The target was the PerC family transcriptional regulator from Escherichia coli.

Target sequence: MSTQKRRLEAVEDLIALKLEVAGCWRRASARWLTVMGEADITDAQREWLLRRREYCMSQIMPPGKVNSEK

Starting nanobody binder, numbered sequentially along the chain: DVQLVESGGGLVNPGGSLRLSCAASGRTSRTKYMGWFRQAPGKEREFVVAIDRDGSTKDAVSLEGRFTISRDNAKNTVYLQINSLRPEDTAVYYCASLLGAGESGAVNDFLYHYWGQGTLVTVSS

Backbone model:
């Protein structure tokens, strides 16, 4: 079985993007998860969405910092 | 959708300068950052510089300030000014549009939504 690089395909969701601009990272991550559940999401889009959610979560608890969210 | 078209690449001598253009069209009002990336043959794509909606810029420290981004909002165009060109600057230069995210995300190519096809810059004597 050969190893293949997975293609990423970005997804545009206005609600999630507005939440990110407002600094609402936890809610943006939750919105991207909802988008990931839509019926027409391809594998390439799903991989992109997973990485986008990882980015959002990293903005909540950056490496080497004490978590202050409750 | 957003369409991005780079231009201005070419062959230049070491020590020279070059200005690249990136014309944006389509639904550009959603763009938070416009960025420039580059990819030399056999190397990974790397961040060069980005400009946010408010005009603030972020550049790669390793490039020593030789790369300057600017924007003309009336033309929906961003520019990359490259000074003191060196052979290691030889690469395909890409313009990209990032929707959302924060400043820390502007350096991450995988977050960008739209990409141009690239313009080649070759530095030789």
């Amino acid at each position: 079985m050969s190893t293949q690089k997975r293609r990423l395909e970005a997804v545009e969701d206005l609600i999630a993007l507005k939440l990110e601009v407002a600094g609402c990272w936890r809610r943006a991550s939750a919105r991207w998860l909802t988008v990931m559940g839509e019926a027409d999401i391809t594998d390439a889009q799903r991989e992109w969405l997973l990485r986008r959610r990882e980015y959002c979560m990293s903005q909540i608890m950056p490496p080497g910092k004490v978590n202050s969210e409750k | 959708d957003v369409q991005l078209v780079e231009s201005g690449g070419g062959l230049v001598n070491p020590g020279g300068s070059l200005r690249l253009s990136c014309a944006a069209s389509g639904r550009t009002s959603r763009t938070k950052y416009m960025g420039w990336f580059r990819q030399a043959p056999g190397k990974e794509r790397e961040f060069v510089v980005a400009i946010d909606r408010d005009g603030s810029t972020k550049d790669a420290v390793s490039l020593e300030g030789r790369f300057t981004i600017s924007r003309d909002n009336a033309k929906n165009t961003v520019y990359l000014q490259i000074n003191s060109l060196r052979p290691e600057d030889t690469a395909v230069y890409y313009c990209a549009s990032l929707l959302g995210a924060g400043e820390s995300g502007a350096v991450n190519d995988f977050l960008y939504h739209y990409w141009g096809q690239g313009t080649l810059v070759t530095v030789s004597s």

All structures and effects on binding were predicted computationally, not measured.

## Variant 1

Three changes were made in the binder's CDR3 loop: G102→D, S104→V and G105→Y. Both glycines had formed backbone hydrogen bonds to target Y55, and S104 had hydrogen-bonded to target Y55 and Q59. Predicted binding was much weaker than for the starting design, which remained the baseline. No reliable complex emerged, possibly because the loop needed glycine's flexibility at one of these positions.

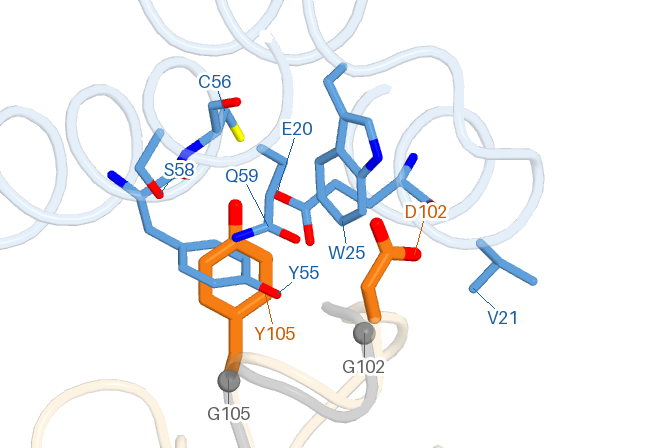
G105→Y and G102→D overlaid on the baseline pose, with old side chains gray, new ones orange and target residues, including Y55 and Q59, blue. Each close-up shows one of several predicted models, with close polar atoms joined by dashes; only those that persist from model to model count as bonds in the text.

## Variant 2

L99→W, G100→W and Y112→V were combined in CDR3. L99 had packed against target E12 and L17, with a backbone hydrogen bond to R52. G100 had grazed target L17, E20, V21 and R52, and Y112 had grazed target A10. Predicted binding weakened sharply, and the binder could not be placed with confidence. Two tryptophans may have crowded the interface, although no change was isolated.

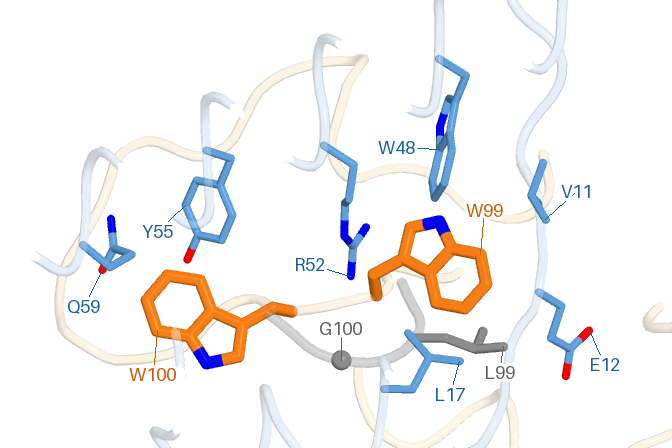
L99→W and G100→W overlaid on the baseline pose, with target E12, L17 and R52.

## Variant 3

This variant carried L99→T, A101→G and G102→A. All three original residues had made backbone hydrogen bonds, to target R52, E20 and Y55 respectively, and A101 had also packed against that tyrosine. The result was much weaker predicted binding, without a dependable pose. Shortening two nonpolar side chains may have removed useful packing.

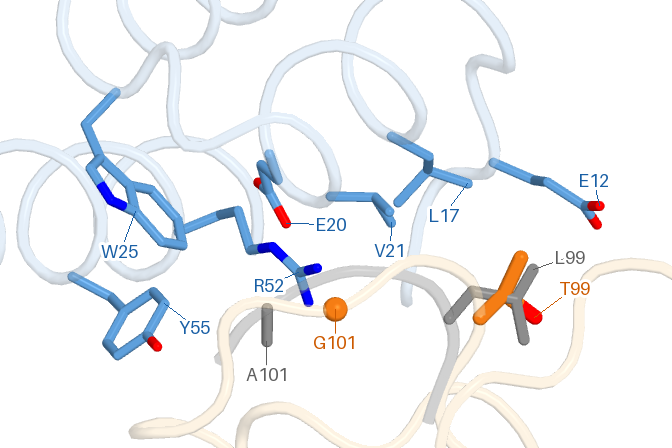
L99→T and A101→G overlaid on the baseline pose, with target L17, E20 and Y55.

## Variant 4

N108→I replaced a CDR3 residue that had no consistent target contact. Predicted binding was stronger, and the variant became the baseline. I108 packed against target Y55, while binder F110 gained packing with target L8, and binder L111 with target R52. The nonpolar isoleucine probably suited the tyrosine ring and may have helped settle the adjoining loop.

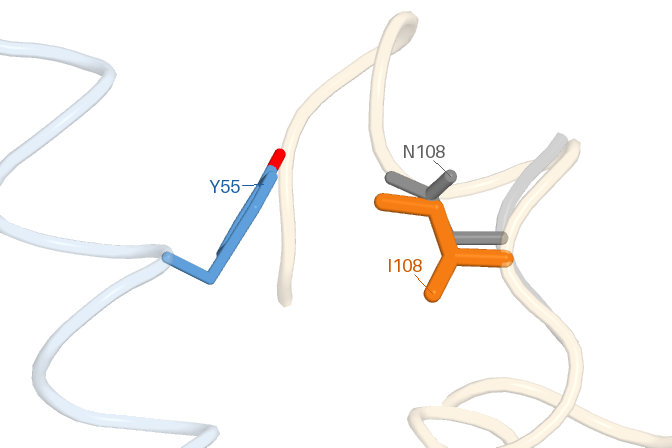
N108→I with target Y55.

## Variant 5

In CDR1, R30→D reversed the charge of a residue that had formed a salt bridge with target E12 and packed against L14. Predicted binding was essentially unchanged, and the baseline was kept. D30 placed a negative charge near target E12, but binder R27 formed a new salt bridge to that glutamate, plausibly compensating.

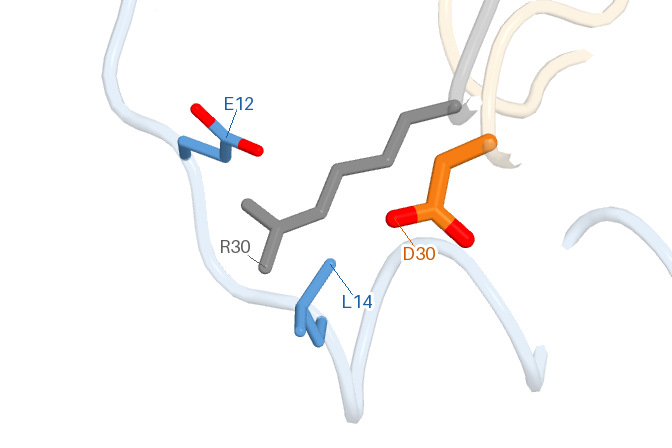
R30→D with target E12 and L14.

## Variant 6

G102→N, S104→W and F110→V were introduced together in CDR3. G102 had hydrogen-bonded to target Y55, and S104 to target Y55 and Q59. F110 had packed against target L8 and R51, with a backbone bond to W48. The combination strengthened predicted binding and was carried forward.

N102 kept the backbone bond, packed against target W25 and added hydrogen bonds to Y55 and Q59. V110 preserved its predecessor's contacts, whereas W104 made only glancing contact. Elsewhere, binder Y114 gained packing with target E12 as binder H113 lost it, and binder G105 and I108 lost their interactions with target Y55. The asparagine amide, both a hydrogen-bond donor and acceptor, offered a plausible explanation, but was not tested alone.

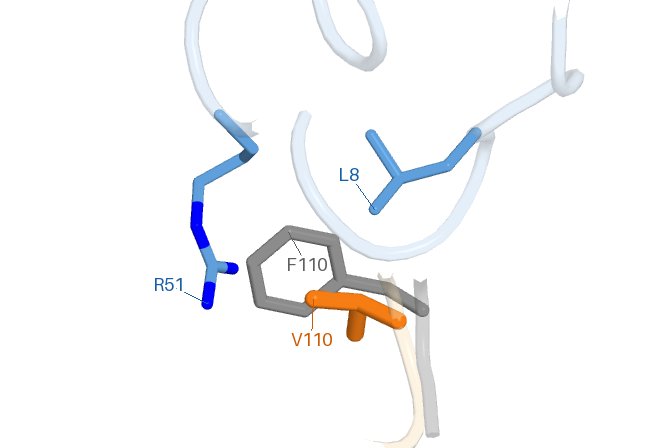
F110→V with target L8 and R51.

## Variant 7

W104→V reduced a bulky side chain that had only brushed target Y55 and Q59. Stronger predicted binding made this the new baseline. V104 packed against target Q59, and the smaller residue may have been easier to accommodate than a rigid indole ring.

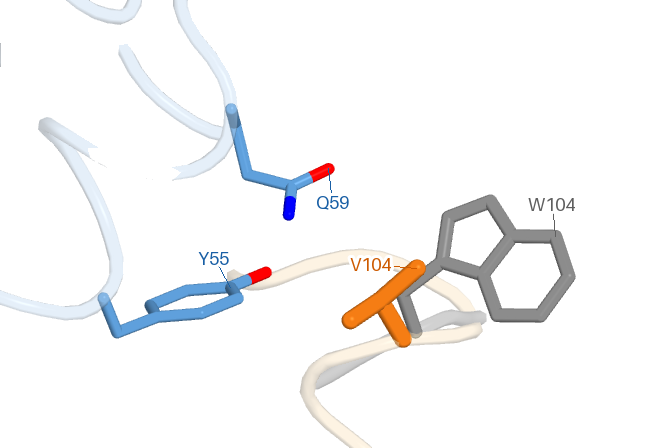
W104→V with target Y55 and Q59.

## Variant 8

The changes were G100→V, A101→G and V110→Y. G100 had scarcely contacted the target, A101 had engaged target E20 and Y55, and V110 had engaged target L8 and W48. Predicted binding became far weaker, and the pose was uncertain. Added bulk at binder position 100 or loss of the alanine methyl group could have contributed; position 110 had previously accommodated an aromatic ring.

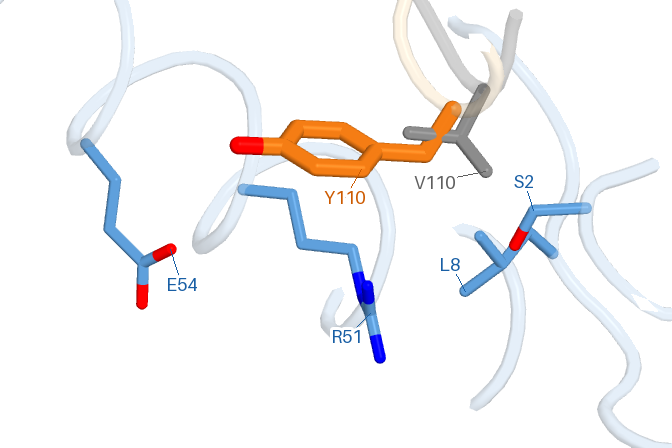
V110→Y with target L8, R51 and E54.

## Variant 9

G100→K accompanied N102→L and Y114→H. G100 had made only marginal contacts, N102 had engaged target W25, Y55 and Q59, and Y114 had packed against and hydrogen-bonded to target E12. Binding was predicted to be much weaker, with no convincing complex. Leucine cannot make asparagine's side-chain hydrogen bonds, but any of the changes could have been responsible.

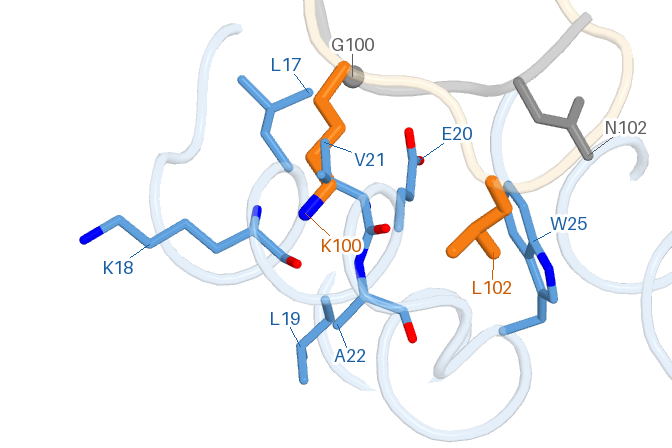
N102→L and G100→K overlaid on the baseline pose, with target E20, V21 and W25.

## Variant 10

N102→D, V110→I and L111→V were tested together. N102 had contacted target W25, Y55 and Q59, and V110 target L8 and W48. L111 had packed against target R52 and Y55, with a backbone bond to the arginine. Predicted binding weakened greatly, leaving no trustworthy pose. Replacing a neutral amide with a charged acceptor, or shortening the leucine, may have disrupted contacts around target Y55.

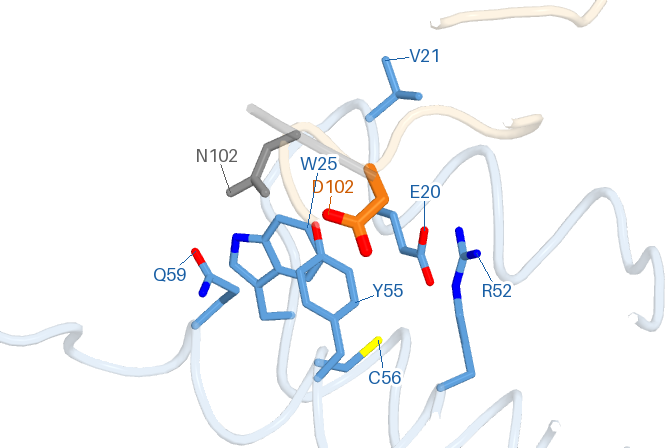
N102→D overlaid on the baseline pose, with target E20, W25, Y55 and Q59.

## Variant 11

Y114→N removed the CDR3 tyrosine that had packed against and hydrogen-bonded to target E12. This alone made predicted binding much weaker. The binder was not reliably positioned; asparagine was probably too short to reproduce both interactions.

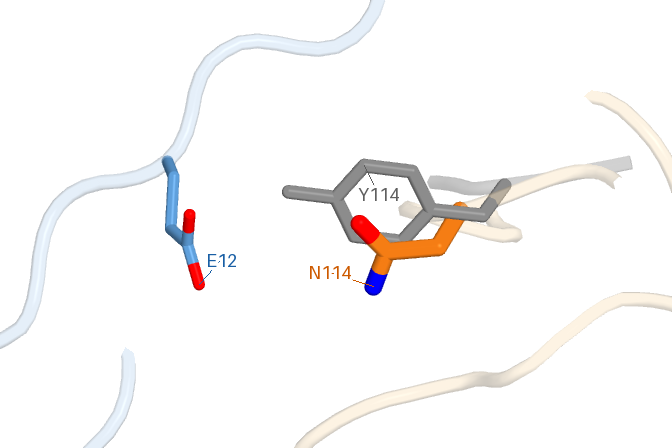
Y114→N with target E12.

## Variant 12

Y112→H altered a CDR3 residue that had only skimmed target A10. Predicted binding was far weaker, and no clear pose was obtained. The interface contacts did not explain this, although the tyrosine may have supported the loop's own conformation.

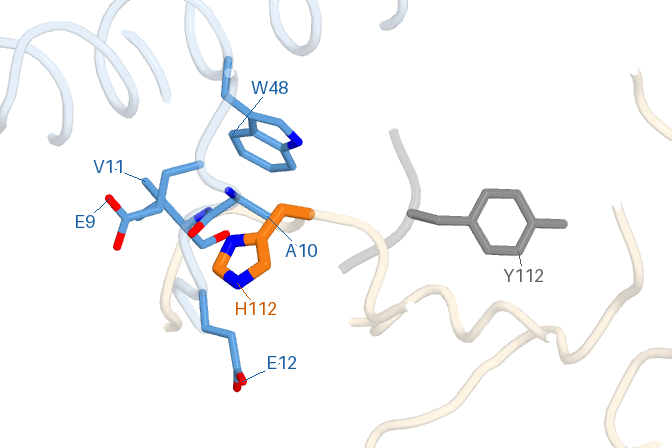
Y112→H overlaid on the baseline pose, with target A10, E12 and W48.

## Variant 13

L111→M exchanged the leucine lying against target R52 and Y55 for an unbranched nonpolar residue. Much weaker binding was predicted. M111 retained both the packing and the backbone bond to target R52, so the contacts offered no explanation.

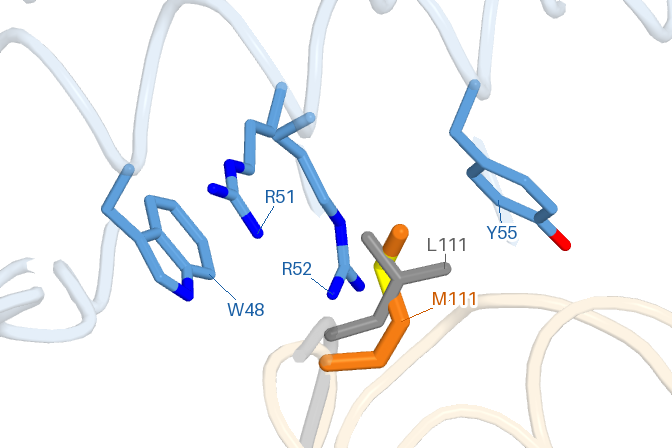
L111→M with target R52 and Y55.

## Variant 14

G100→K was made alone, where glycine had lightly touched target L17, E20, V21 and R52. Predicted binding was much weaker, with no credible placement of the binder. Together with the tryptophan- and valine-containing variants, this suggested little room for a side chain, or a backbone shape requiring glycine.

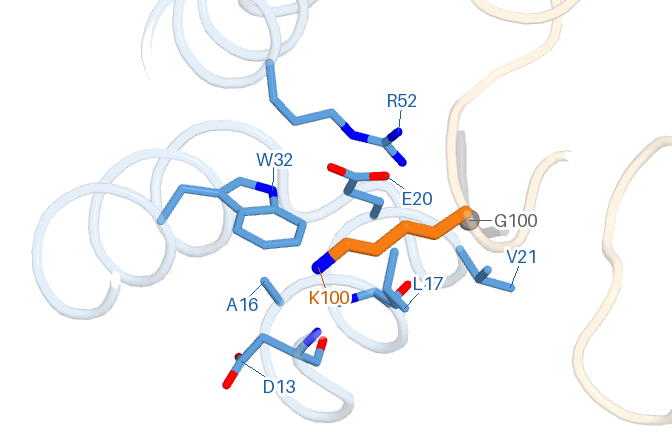
G100→K overlaid on the baseline pose, with target L17, E20, V21 and R52.

## Variant 15

V104→K introduced a charge where valine had packed against target Q59. Predicted binding stayed about the same, and valine was retained. K104 only grazed target Y55 and Q59, while binder K32 gained packing with target V21. The valine's packing was apparently dispensable or offset by this new contact.

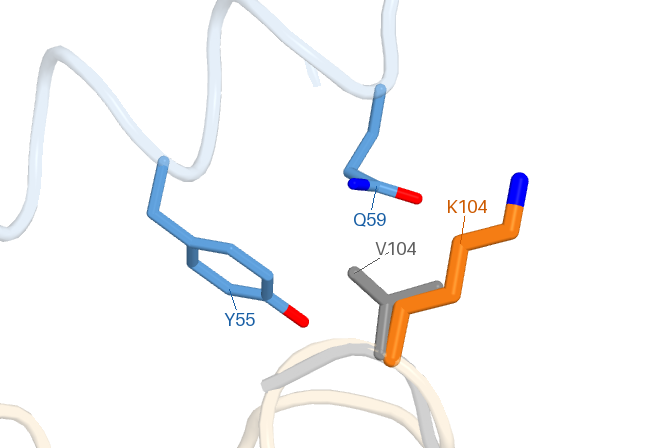
V104→K with target Y55 and Q59.

## Variant 16

This variant combined V104→S, L111→F and Y112→S. The original residues had, respectively, packed against target Q59, engaged target R52 and Y55, and brushed target A10. Predicted binding weakened markedly, and the complex was poorly defined. Loss of binder Y112 was a plausible cause, given variant 12 and the earlier tolerance of serine at position 104.

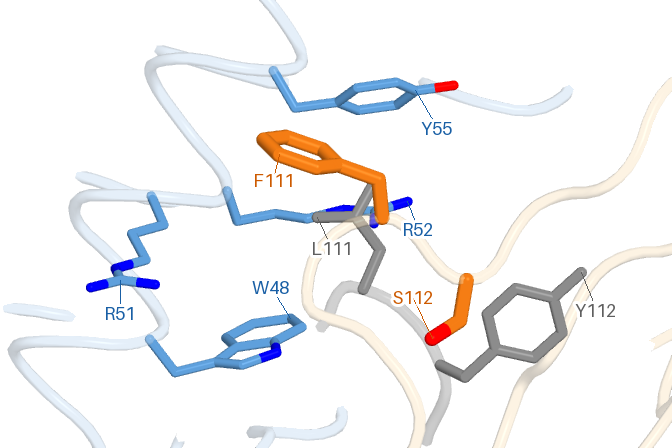
L111→F and Y112→S with target W48, R52 and Y55.

## Variant 17

L111→F alone enlarged the side chain resting against target R52 and Y55. Predicted binding was comparable to that of the baseline, which was kept. F111 preserved the leucine's contacts and also reached target R51, while binder K32 and H113 gained packing with target V21 and E12, respectively. The ring appeared to substitute adequately for leucine, pointing to the other changes in variant 16 as the likelier problem.

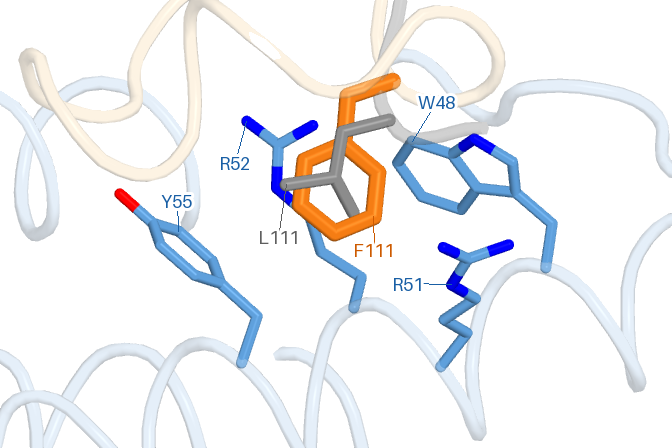
L111→F with target R51, R52 and Y55.

## Variant 18

Y114→R put a positive charge in place of the tyrosine packed against and hydrogen-bonded to target E12. Predicted binding was far weaker, even though R114 formed a salt bridge with that glutamate. Considered alongside the asparagine variant, this suggested that tyrosine's shape and packing mattered more than charge pairing.

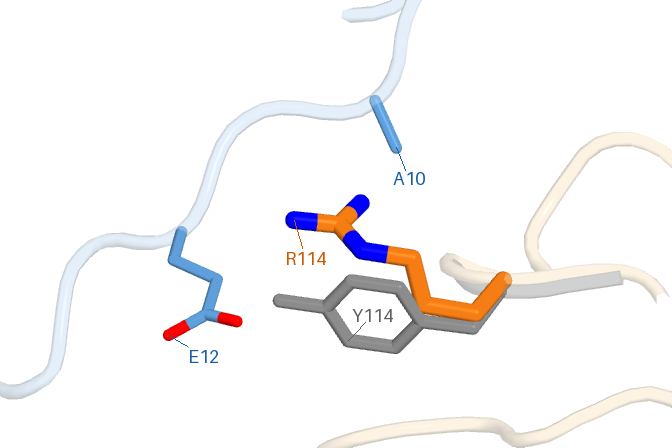
Y114→R with target A10 and E12.

## Final design and target preferences

Variant 7 was the best design overall. It carried G102→N, S104→V, N108→I and F110→V, and had a confidently modelled interface with much stronger predicted binding than the start.

Final sequence: DVQLVESGGGLVNPGGSLRLSCAASGRTSRTKYMGWFRQAPGKEREFVVAIDRDGSTKDAVSLEGRFTISRDNAKNTVYLQINSLRPEDTAVYYCASLLGANEVGAVIDVLYHYWGQGTLVTVSS

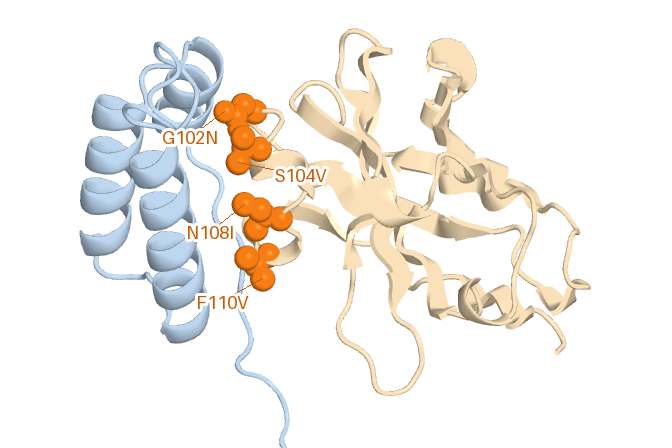
The final complex, with the target pale blue, the binder pale orange and side chains differing from the start as orange spheres.

The predictions favored an interface carried by CDR3. Binder L99, A101, V110 and L111 combined nonpolar packing with backbone hydrogen bonds to target E20, W48 and R52, and binder H113 engaged target A10, V11 and W48. The preferred designs had a neutral amide at binder position 102, facing target W25, Y55 and Q59, and tyrosine at binder position 114, against target E12. Elsewhere in the binder, isoleucine was favored over asparagine at 108, although its direct contact did not persist. Position 104 accepted valine or lysine, with valine preferred to tryptophan, and position 111 accepted leucine or phenylalanine.

The predictions argued against enlarging binder G100, replacing Y112 or Y114, or placing methionine at 111. Changes to binder L99, A101 and G105 were also disfavored, though tested only in combinations. Sparse target contact, as at binder G100 and Y112, did not mean that a position was free to change.